User: The target is the pyocin activator protein PrtN from Moraxella: MQISTQDYLFLQFGRLVISLDDVCAVYFPQLKRTQITRKAGEQGFPFPCFRLVDSQKAPYFVHVSELAKAFDKARTTVNSDHAKLHA
The starting binder is an antibody Fv: VH: EVQLVESGGGLIQPGGSLRLSCSASEFDISDSVMTWVRQAPGKGLEWVSIILPTSGTNYADSVKGRFSISRDDSRNTLYLQMNSLRAEDTAVYYCARLEPYGPTGYNRNALDIWGQGTMVTVSS VL: QSALTQPPSASGSPGQSVTISCTGTRSDVENADYVSWYQQHPGKAPKLIISEAKKRPSGVPARFSGSKSGNRASLTVSGLQTEDEADYYCSSFAINQLTLVFGTGTKVTVL

Structure prediction before any mutation:
Amino acid sequence: MQISTQDYLFLQFGRLVISLDDVCAVYFPQLKRTQITRKAGEQGFPFPCFRLVDSQKAPYFVHVSELAKAFDKARTTVNSDHAKLHA
Amino acid sequence: EVQLVESGGGLIQPGGSLRLSCSASEFDISDSVMTWVRQAPGKGLEWVSIILPTSGTNYADSVKGRFSISRDDSRNTLYLQMNSLRAEDTAVYYCARLEPYGPTGYNRNALDIWGQGTMVTVSS
Amino acid sequence: QSALTQPPSASGSPGQSVTISCTGTRSDVENADYVSWYQQHPGKAPKLIISEAKKRPSGVPARFSGSKSGNRASLTVSGLQTEDEADYYCSSFAINQLTLVFGTGTKVTVL
């Protein structure tokens, strides 16, 4: 049985709503904290980021479902491009 | 206290159906990984089913297609629907929580809270 | 579905040590680091005594210890006491398959 992306990400991070800092520590390790905050504020990640309170100092979060959706979309796009190049 | 309490066991004829319930206290099943584990009289522990907060589920091969795990987050209750029951399904059924993931990166490997169990007897 | 292999029984006198092994094939056990151990007294629910191969939950006596060597995990009960007479099960969670596997169980007898 192959586990879904969403189920795997839940088991990996332990939460449904995951801090963006935790996501980036694993998947965007080259980004510094200020780069993460700026990129989130510009909606520059392939998944929506949100804050729980209305404050410029509040941390960003990602719902596990949106993170999984972004990962699955990226994989689907790459698989399609790969198949076209090697057909 | 953090607690799990199973109910709904009883005597049933082969081919019958039962629904087991597991009520949780002082933690939310909505963000927990929950399991069912059974133990036939005089035998060892056998995993039955698992459900994730993301709604992923799986079953032991011996019960696939006959048993269905679910939860009701508003009642903080886990369920096991058991259909087409067989004599070999006779067991004490436990619900159990997989250890919560901590901020230090604990893996969810172990069942840290167990209920007392409910007995299901399938006999002609 | 596979079970992890444990010896069916083990025994010792009070004050001695008993060691129980837990083994499986590579396909049945993803990593010995993630093995957990449960104690079950007659008529009672199982109780977690070791997680992540070596960690004792709060309230578990220090005489219970876990170890690993390669793909084999072990539970040692040192300073054996009469209340340690129980069944012991190892377990492993296969994350990629969403499956939980229990060992065959070991009855520990205090002589």
């Amino acid at each position: 049985m192959q586990i879904s992306t969403q189920d795997y990400l839940f088991l990996q991070f332990g939460r449904l709503v995951i801090s963006l800092d935790d996501v980036c520590a694993v998947y965007f390790p080259q980004l510094k904290r200020t780069q993460i905050t700026r990129k989130a504020g510009e909606q520059g990640f392939p998944f929506p980021c949100f804050r729980l309170v209305d404050s410029q100092k509040a941390p960003y979060f990602v719902h596990v479902s949106e993170l999984a959706k972004a990962f699955d979309k990226a994989r689907t796009t790459v698989n399609s491009d790969h198949a076209k190049l090697h057909a | 206290e953090v607690q799990l309490v199973e109910s709904g066991g009883g005597l049933i004829q082969p081919g019958g159906s039962l629904r087991l319930s597991c009520s949780a206290s002082e933690f939310d099943i909505s963000d927990s990984v929950m399991t069912w584990v059974r133990q036939a009289p005089g035998k060892g522990l056998e995993w039955v089913s698992i459900i994730l907060p993301t709604s992923g589920t799986n079953y032991a091969d011996s019960v696939k297609g006959r048993f269905s795990i679910s939860r009701d987050d508003s009642r903080n209750t886990l369920y096991l629907q058991m259909n087409s029951l067989r004599a070999e399904d006779t067991a004490v059924y436990y619900c159990a929580r997989l250890e919560p993931y901590g901020p230090t990166g604990y893996n969810r490997n172990a069942l840290d809270i167990w209920g007392q169990g409910t007995m299901v007897t399938v006999s002609s | 579905q596979s079970a992890l292999t444990q010896p069916p029984s083990a025994s010792g006198s009070p004050g001695q040590s008993v060691t129980i092994s837990c083994t499986g094939t590579r396909s049945d056990v993803e990593n010995a680091d993630y093995v957990s151990w449960y104690q079950q007294h007659p008529g009672k629910a199982p109780k977690l005594i070791i997680s992540e191969a070596k960690k004792r939950p709060s309230g578990v006596p220090a005489r219970f210890s876990g170890s690993k060597s390669g793909n084999r995990a072990s539970l040692t009960v040192s300073g054996l006491q009469t209340e340690d007479e129980a069944d012991y099960y190892c377990s492993s969670f296969a994350i990629n398959q969403l499956t939980l596997v229990f060992g065959t169980g070991t009855k520990v007898t205090v002589l």
Where do they meet?

Advisor: Near the target's N terminus, numbering each chain sequentially. The antibody's CDR loops surround a target helix bearing D7, F10 and L11 and reach the loops on either side. Both the structures and the effects on binding are computed, with no experimental test.

User: Does heavy-chain L52K/light-chain I95F damage the interface?

Advisor: Yes, binding likely suffers greatly. Both original residues, in CDR-H2 and CDR-L3, rest against target L11, and heavy-chain L52 also meets D7. Charge or bulk may fit poorly there, but the mutant has no reliable pose to inspect.

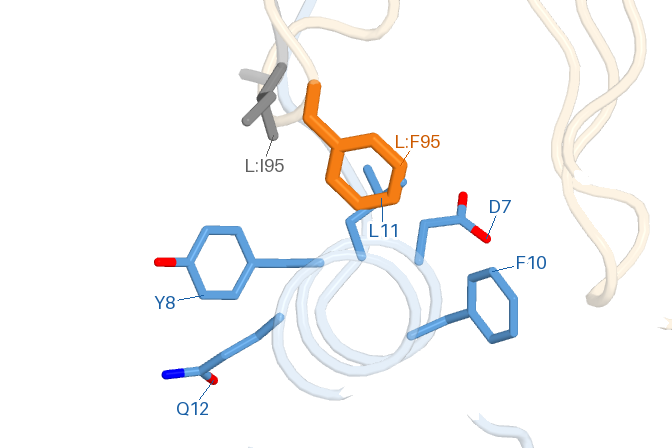
Light-chain I95F overlaid on the earlier pose, with the old side chain gray, the new orange, and target residues including D7 and L11 blue. In every panel, a dashed line is a polar contact in that particular model; the discussion ignores those that don't recur across predictions.

User: Does heavy-chain Y101S/light-chain L98V outperform the parent, the best design so far?

Advisor: No, it is predicted to underperform. Heavy-chain Y101 in CDR-H3 lies against target F13 and G14 and hydrogen-bonds to Q12's backbone, while light-chain L98 covers I3. Shorter replacements may not reach, though their placement is uncertain.

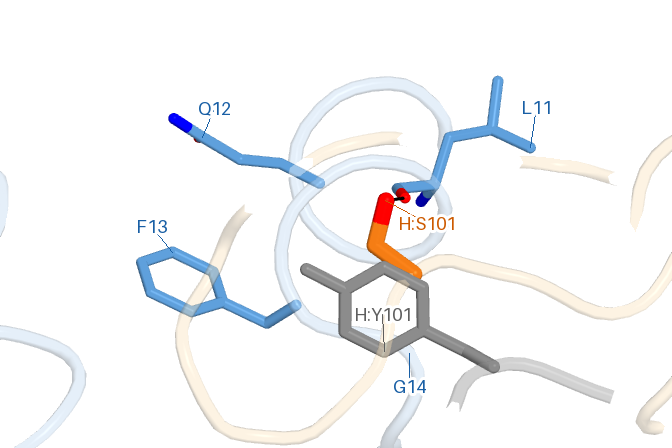
Heavy-chain Y101S beside target Q12, F13 and G14.

User: Is heavy-chain P53W/Y101H with light-chain N96L a help, a hindrance, or neither?

Advisor: A large predicted hindrance. In the parent, heavy-chain P53 sits against target F10 and L16, where tryptophan may be too big, and light-chain N96 only skims the target. Without a trustworthy pose, none of the three replacements can be singled out.

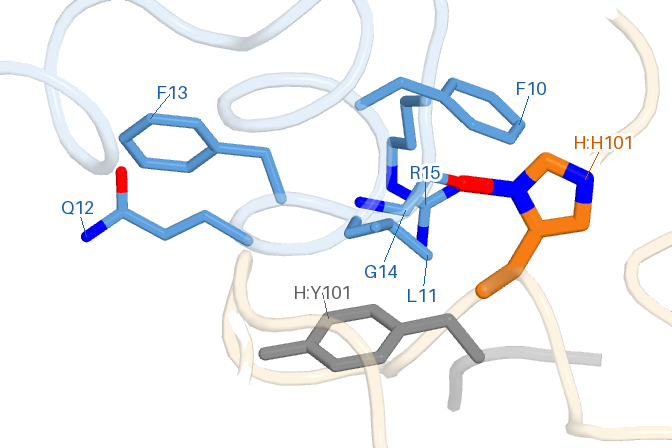
Heavy-chain Y101H beside target F10 through R15.

User: What does heavy-chain Y101V with light-chain I95V/L98Y do to affinity?

Advisor: It sharply reduces predicted affinity. The replacements alter residues touching target Q12 to G14, L11 and I3, respectively. Reshaping three contacts may spoil the fit, but the new arrangement is unresolved.

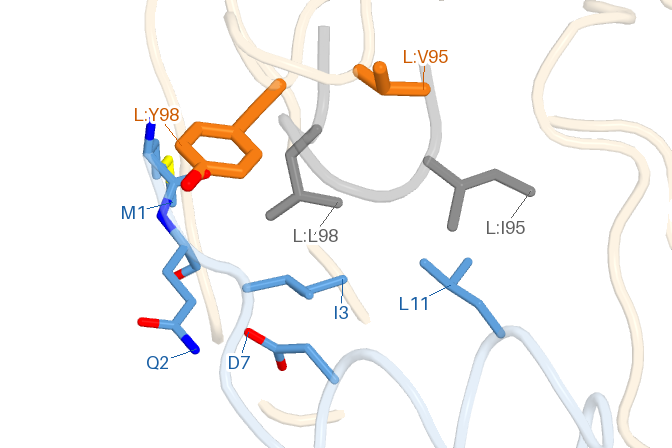
Light-chain I95V/L98Y overlaid on the earlier pose, near target I3 and L11.

User: Does heavy-chain P100V/light-chain A53V harm the interface?

Advisor: No, it likely benefits binding, and this mutant becomes the parent. Heavy-chain P100 in CDR-H3 has no stable contact, whereas valine reaches target L11 and G14. That hydrophobic packing is the plausible cause, since light-chain position 53 in CDR-L2 has no lasting contact either way, but neither replacement is tested alone.

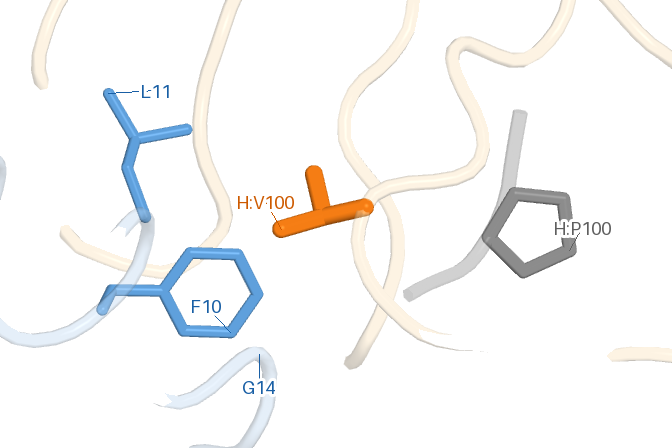
Heavy-chain P100V beside target F10, L11 and G14.

User: Does heavy-chain V33T/L52Q/V100I bind better than this parent?

Advisor: No, it is expected to do far worse. Heavy-chain V33 in CDR-H1 meets target F10, and positions 52 and 100 meet L11. Two polar replacements may suit that oily patch poorly, and isoleucine may crowd it, though no dependable pose shows this.

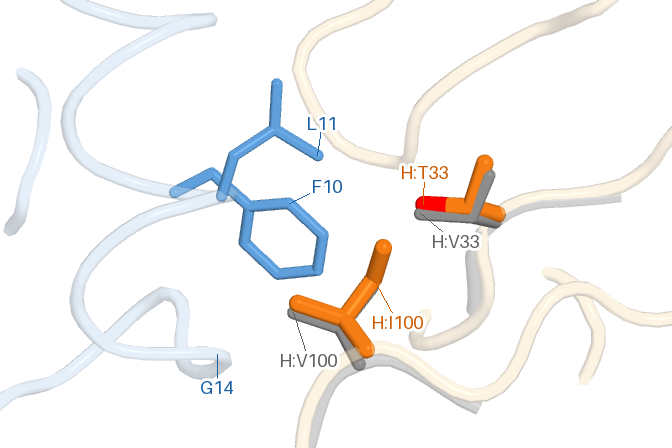
Heavy-chain V33T/V100I beside target F10, L11 and G14.

User: What is the verdict on heavy-chain D31E/V33A?

Advisor: A predicted help, and both carry forward. Position 31 grazes target F10 and L16 before and after. Alanine largely withdraws from F10, which gains packing from heavy-chain L52 and V100 and loses it from T54. The smaller side chain may let its neighbours close around the ring.

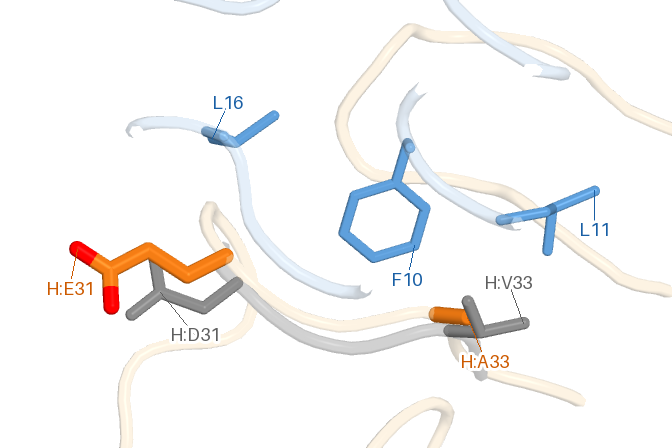
Heavy-chain D31E/V33A beside target F10, L11 and L16.

User: How does heavy-chain T54S/Y106P affect affinity?

Advisor: Modelled affinity falls steeply. Serine in CDR-H2 keeps threonine's hydrogen bond to target D7 but loses its packing against Q6 and D7, suggesting the methyl group matters. Heavy-chain G56 also loses its backbone bond to D7, and L52 leaves target F10. Position 106 has no stable contact, although proline could distort CDR-H3.

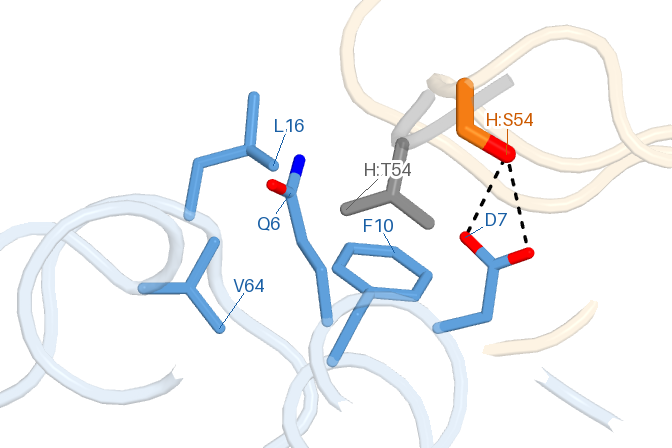
Heavy-chain T54S beside target Q6, D7 and F10.

User: Is heavy-chain T54R/N58V with light-chain L98F damaging?

Advisor: Yes, binding likely suffers badly. The parent's residues touch target Q6 and D7, M1, and I3, respectively. Arginine could complement D7's charge but may be too long; the pose is too uncertain to tell.

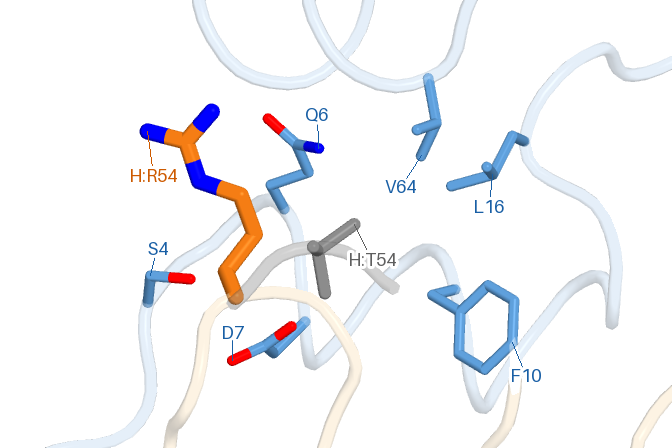
Heavy-chain T54R beside target Q6, D7 and F10.

User: Does heavy-chain Y106F/light-chain N96G beat the parent?

Advisor: No, they are predicted to perform alike, so the parent stays. Neither ring at heavy-chain 106 holds the target, and the light-chain glycine still brushes target M1 and I3, giving up only a faint touch on Y8.

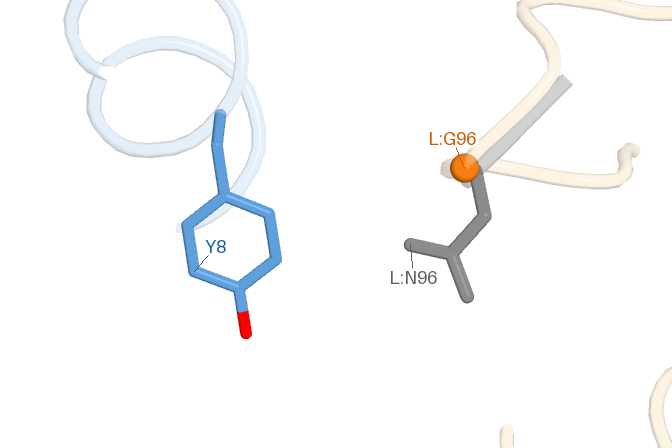
Light-chain N96G near target Y8.

User: Does heavy-chain P103G/G105E with light-chain Q97T help or hinder?

Advisor: It helps in the predictions and becomes the parent. Neither CDR-H3 position has steady contact before or after, and light-chain 97 still just grazes target M1. However, target L11 gains a backbone hydrogen bond from heavy-chain R108 and packing from light-chain L98, so the benefit may come indirectly through loop shape.

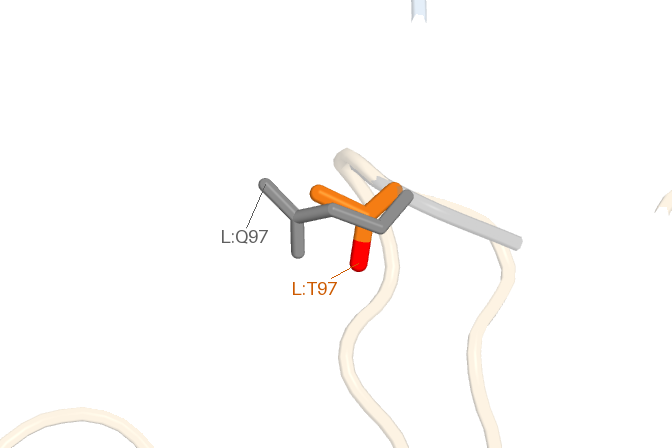
Light-chain Q97T, with no target residue close enough to draw.

User: What happens to affinity with heavy-chain T54S/N58D?

Advisor: It is expected to drop heavily. In this parent, heavy-chain T54 packs against target Q6, D7 and F10; serine retains only Q6 packing and the D7 hydrogen bond. Heavy-chain G56 again loses its bond, although E31 gains target L16. Aspartate keeps the contact with target M1, but its charge might repel D7.

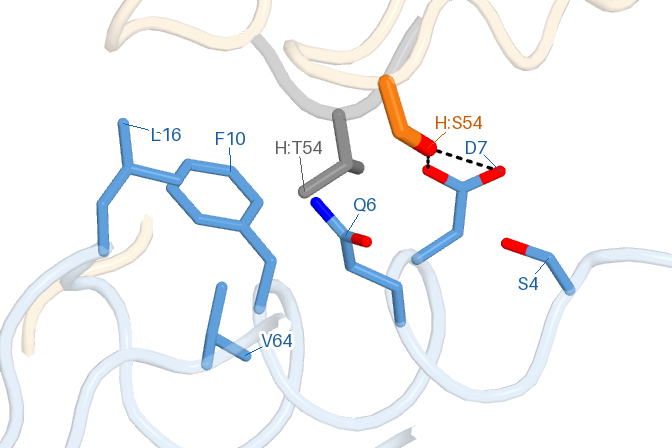
Heavy-chain T54S among target S4, Q6, D7 and F10.

User: Does heavy-chain T54V/light-chain F93I weaken the interface?

Advisor: Yes, binding likely suffers severely. Valine resembles threonine without the hydroxyl, and it loses the bond to target D7, keeping only Q6 packing. In CDR-L3, isoleucine loses phenylalanine's contact with target L11. New contacts from heavy-chain S55 to D7 and E31 to L16 apparently cannot compensate.

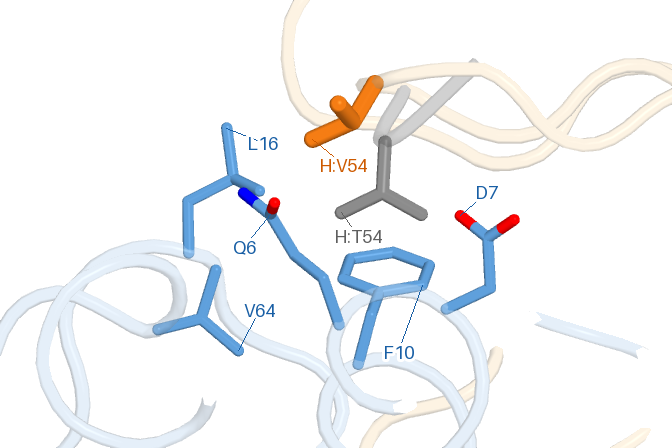
Heavy-chain T54V beside target Q6, D7 and F10.

User: Does heavy-chain L52M/Y106P outperform the parent?

Advisor: No, it likely underperforms. Methionine adds target F10 to leucine's D7 and L11 contacts, but proline loses a light touch on target R15. Target L11 also loses its heavy-chain R108 bond and light-chain L98 packing, which may outweigh the gain.

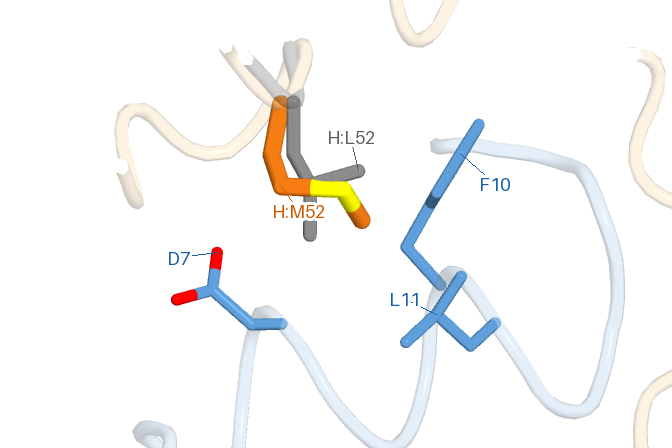
Heavy-chain L52M beside target D7, F10 and L11.

User: And the verdict on heavy-chain L52M/Y106P with light-chain I95V?

Advisor: A predicted hindrance. Methionine again adds target F10, and valine reaches Y8 as well as L11. Yet heavy-chain Y101 leaves target G14 and R15, and light-chain L98 leaves L11. Local gains seem to cost contacts elsewhere.

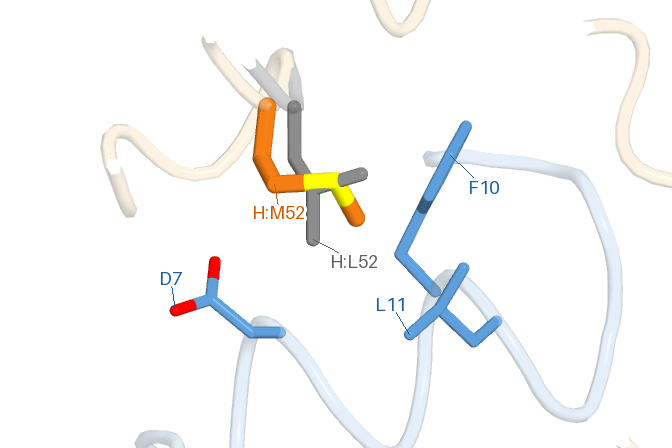
Heavy-chain L52M near target D7, F10 and L11.

User: What does heavy-chain T54S/N58S do to affinity?

Advisor: It greatly lowers computed affinity. Position 54 keeps only its bond to target D7, position 58 releases M1, and heavy-chain G56's bond disappears again. Light-chain L98 loses target I3 and L11. Despite new packing on target Y8 and L16, the shorter side chains appear to loosen CDR-H2's hold.

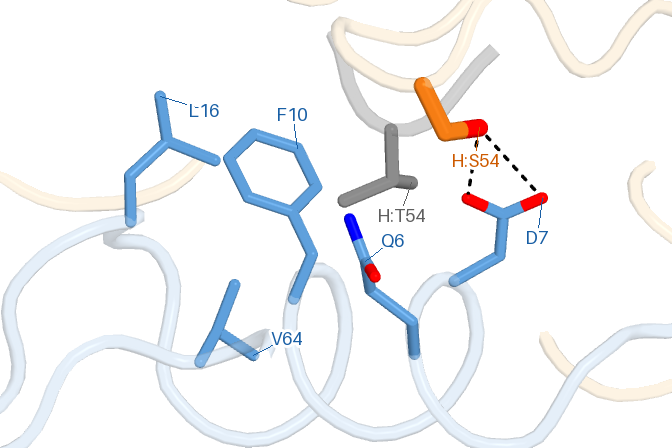
Heavy-chain T54S near target Q6, D7 and F10.

User: Does heavy-chain S30N/S55I hurt binding?

Advisor: Yes, likely by a wide margin. Position 30 in CDR-H1 loses a faint touch on target L16. Where serine 55 grazes target D7, isoleucine makes a backbone hydrogen bond and packs against Q2 and S4. But the pose shifts: heavy-chain P53 leaves target L16, and V100 and Y101 leave G14, perhaps costing more than the N-terminal contacts add.

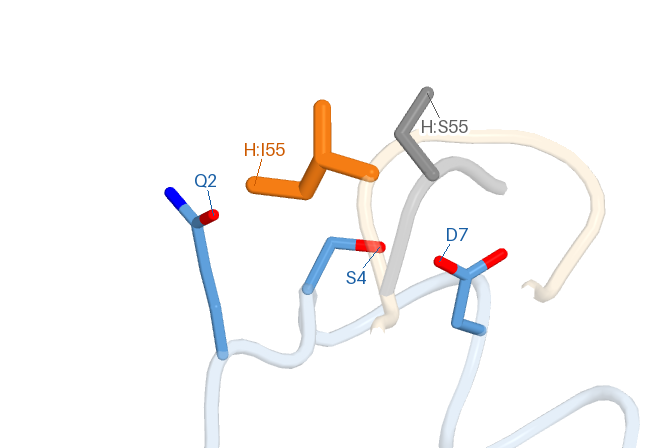
Heavy-chain S55I near target Q2, S4 and D7, with the old binder overlaid on the new pose.

User: Which design is best overall?

Advisor: The one carrying heavy-chain D31E/V33A/P100V/P103G/G105E and light-chain A53V/Q97T. It is predicted to bind far better than the start, with moderate confidence in its interface.
Its sequence is: VH: EVQLVESGGGLIQPGGSLRLSCSASEFDISESAMTWVRQAPGKGLEWVSIILPTSGTNYADSVKGRFSISRDDSRNTLYLQMNSLRAEDTAVYYCARLEVYGGTEYNRNALDIWGQGTMVTVSS VL: QSALTQPPSASGSPGQSVTISCTGTRSDVENADYVSWYQQHPGKAPKLIISEVKKRPSGVPARFSGSKSGNRASLTVSGLQTEDEADYYCSSFAINTLTLVFGTGTKVTVL

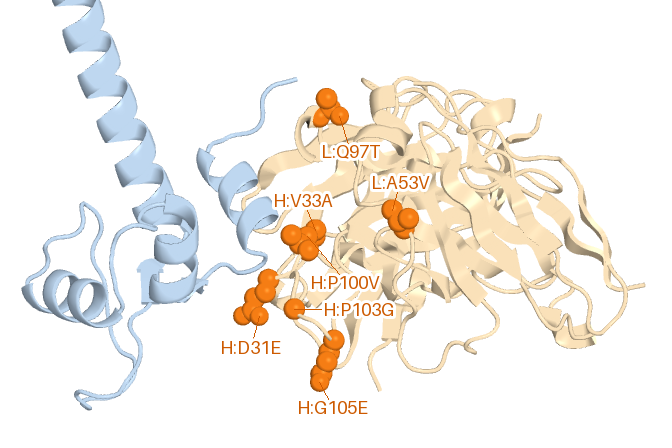
The final complex, with the target pale blue, the binder pale orange and changed side chains as orange spheres.

User: What does this target want from a binder?

Advisor: The predictions favor close-fitting hydrophobic side chains around target F10 and L11: heavy-chain L52, P53 and V100, and light-chain F93, I95 and L98, with a small alanine at heavy-chain 33. At target D7, they favor heavy-chain T54, offering both hydroxyl and methyl, alongside G56's backbone. Heavy-chain N58 covers target M1, the Y101 ring covers target G14 and R15, and R108 hydrogen-bonds to the target backbone.

They disfavor mutants that replace heavy-chain L52, T54 or Y101, put proline at heavy-chain 106, enlarge light-chain 95 or 98, or trade contacts at target G14 and L16 for N-terminal ones. Every mutant combines replacements, so these individual preferences remain inferences.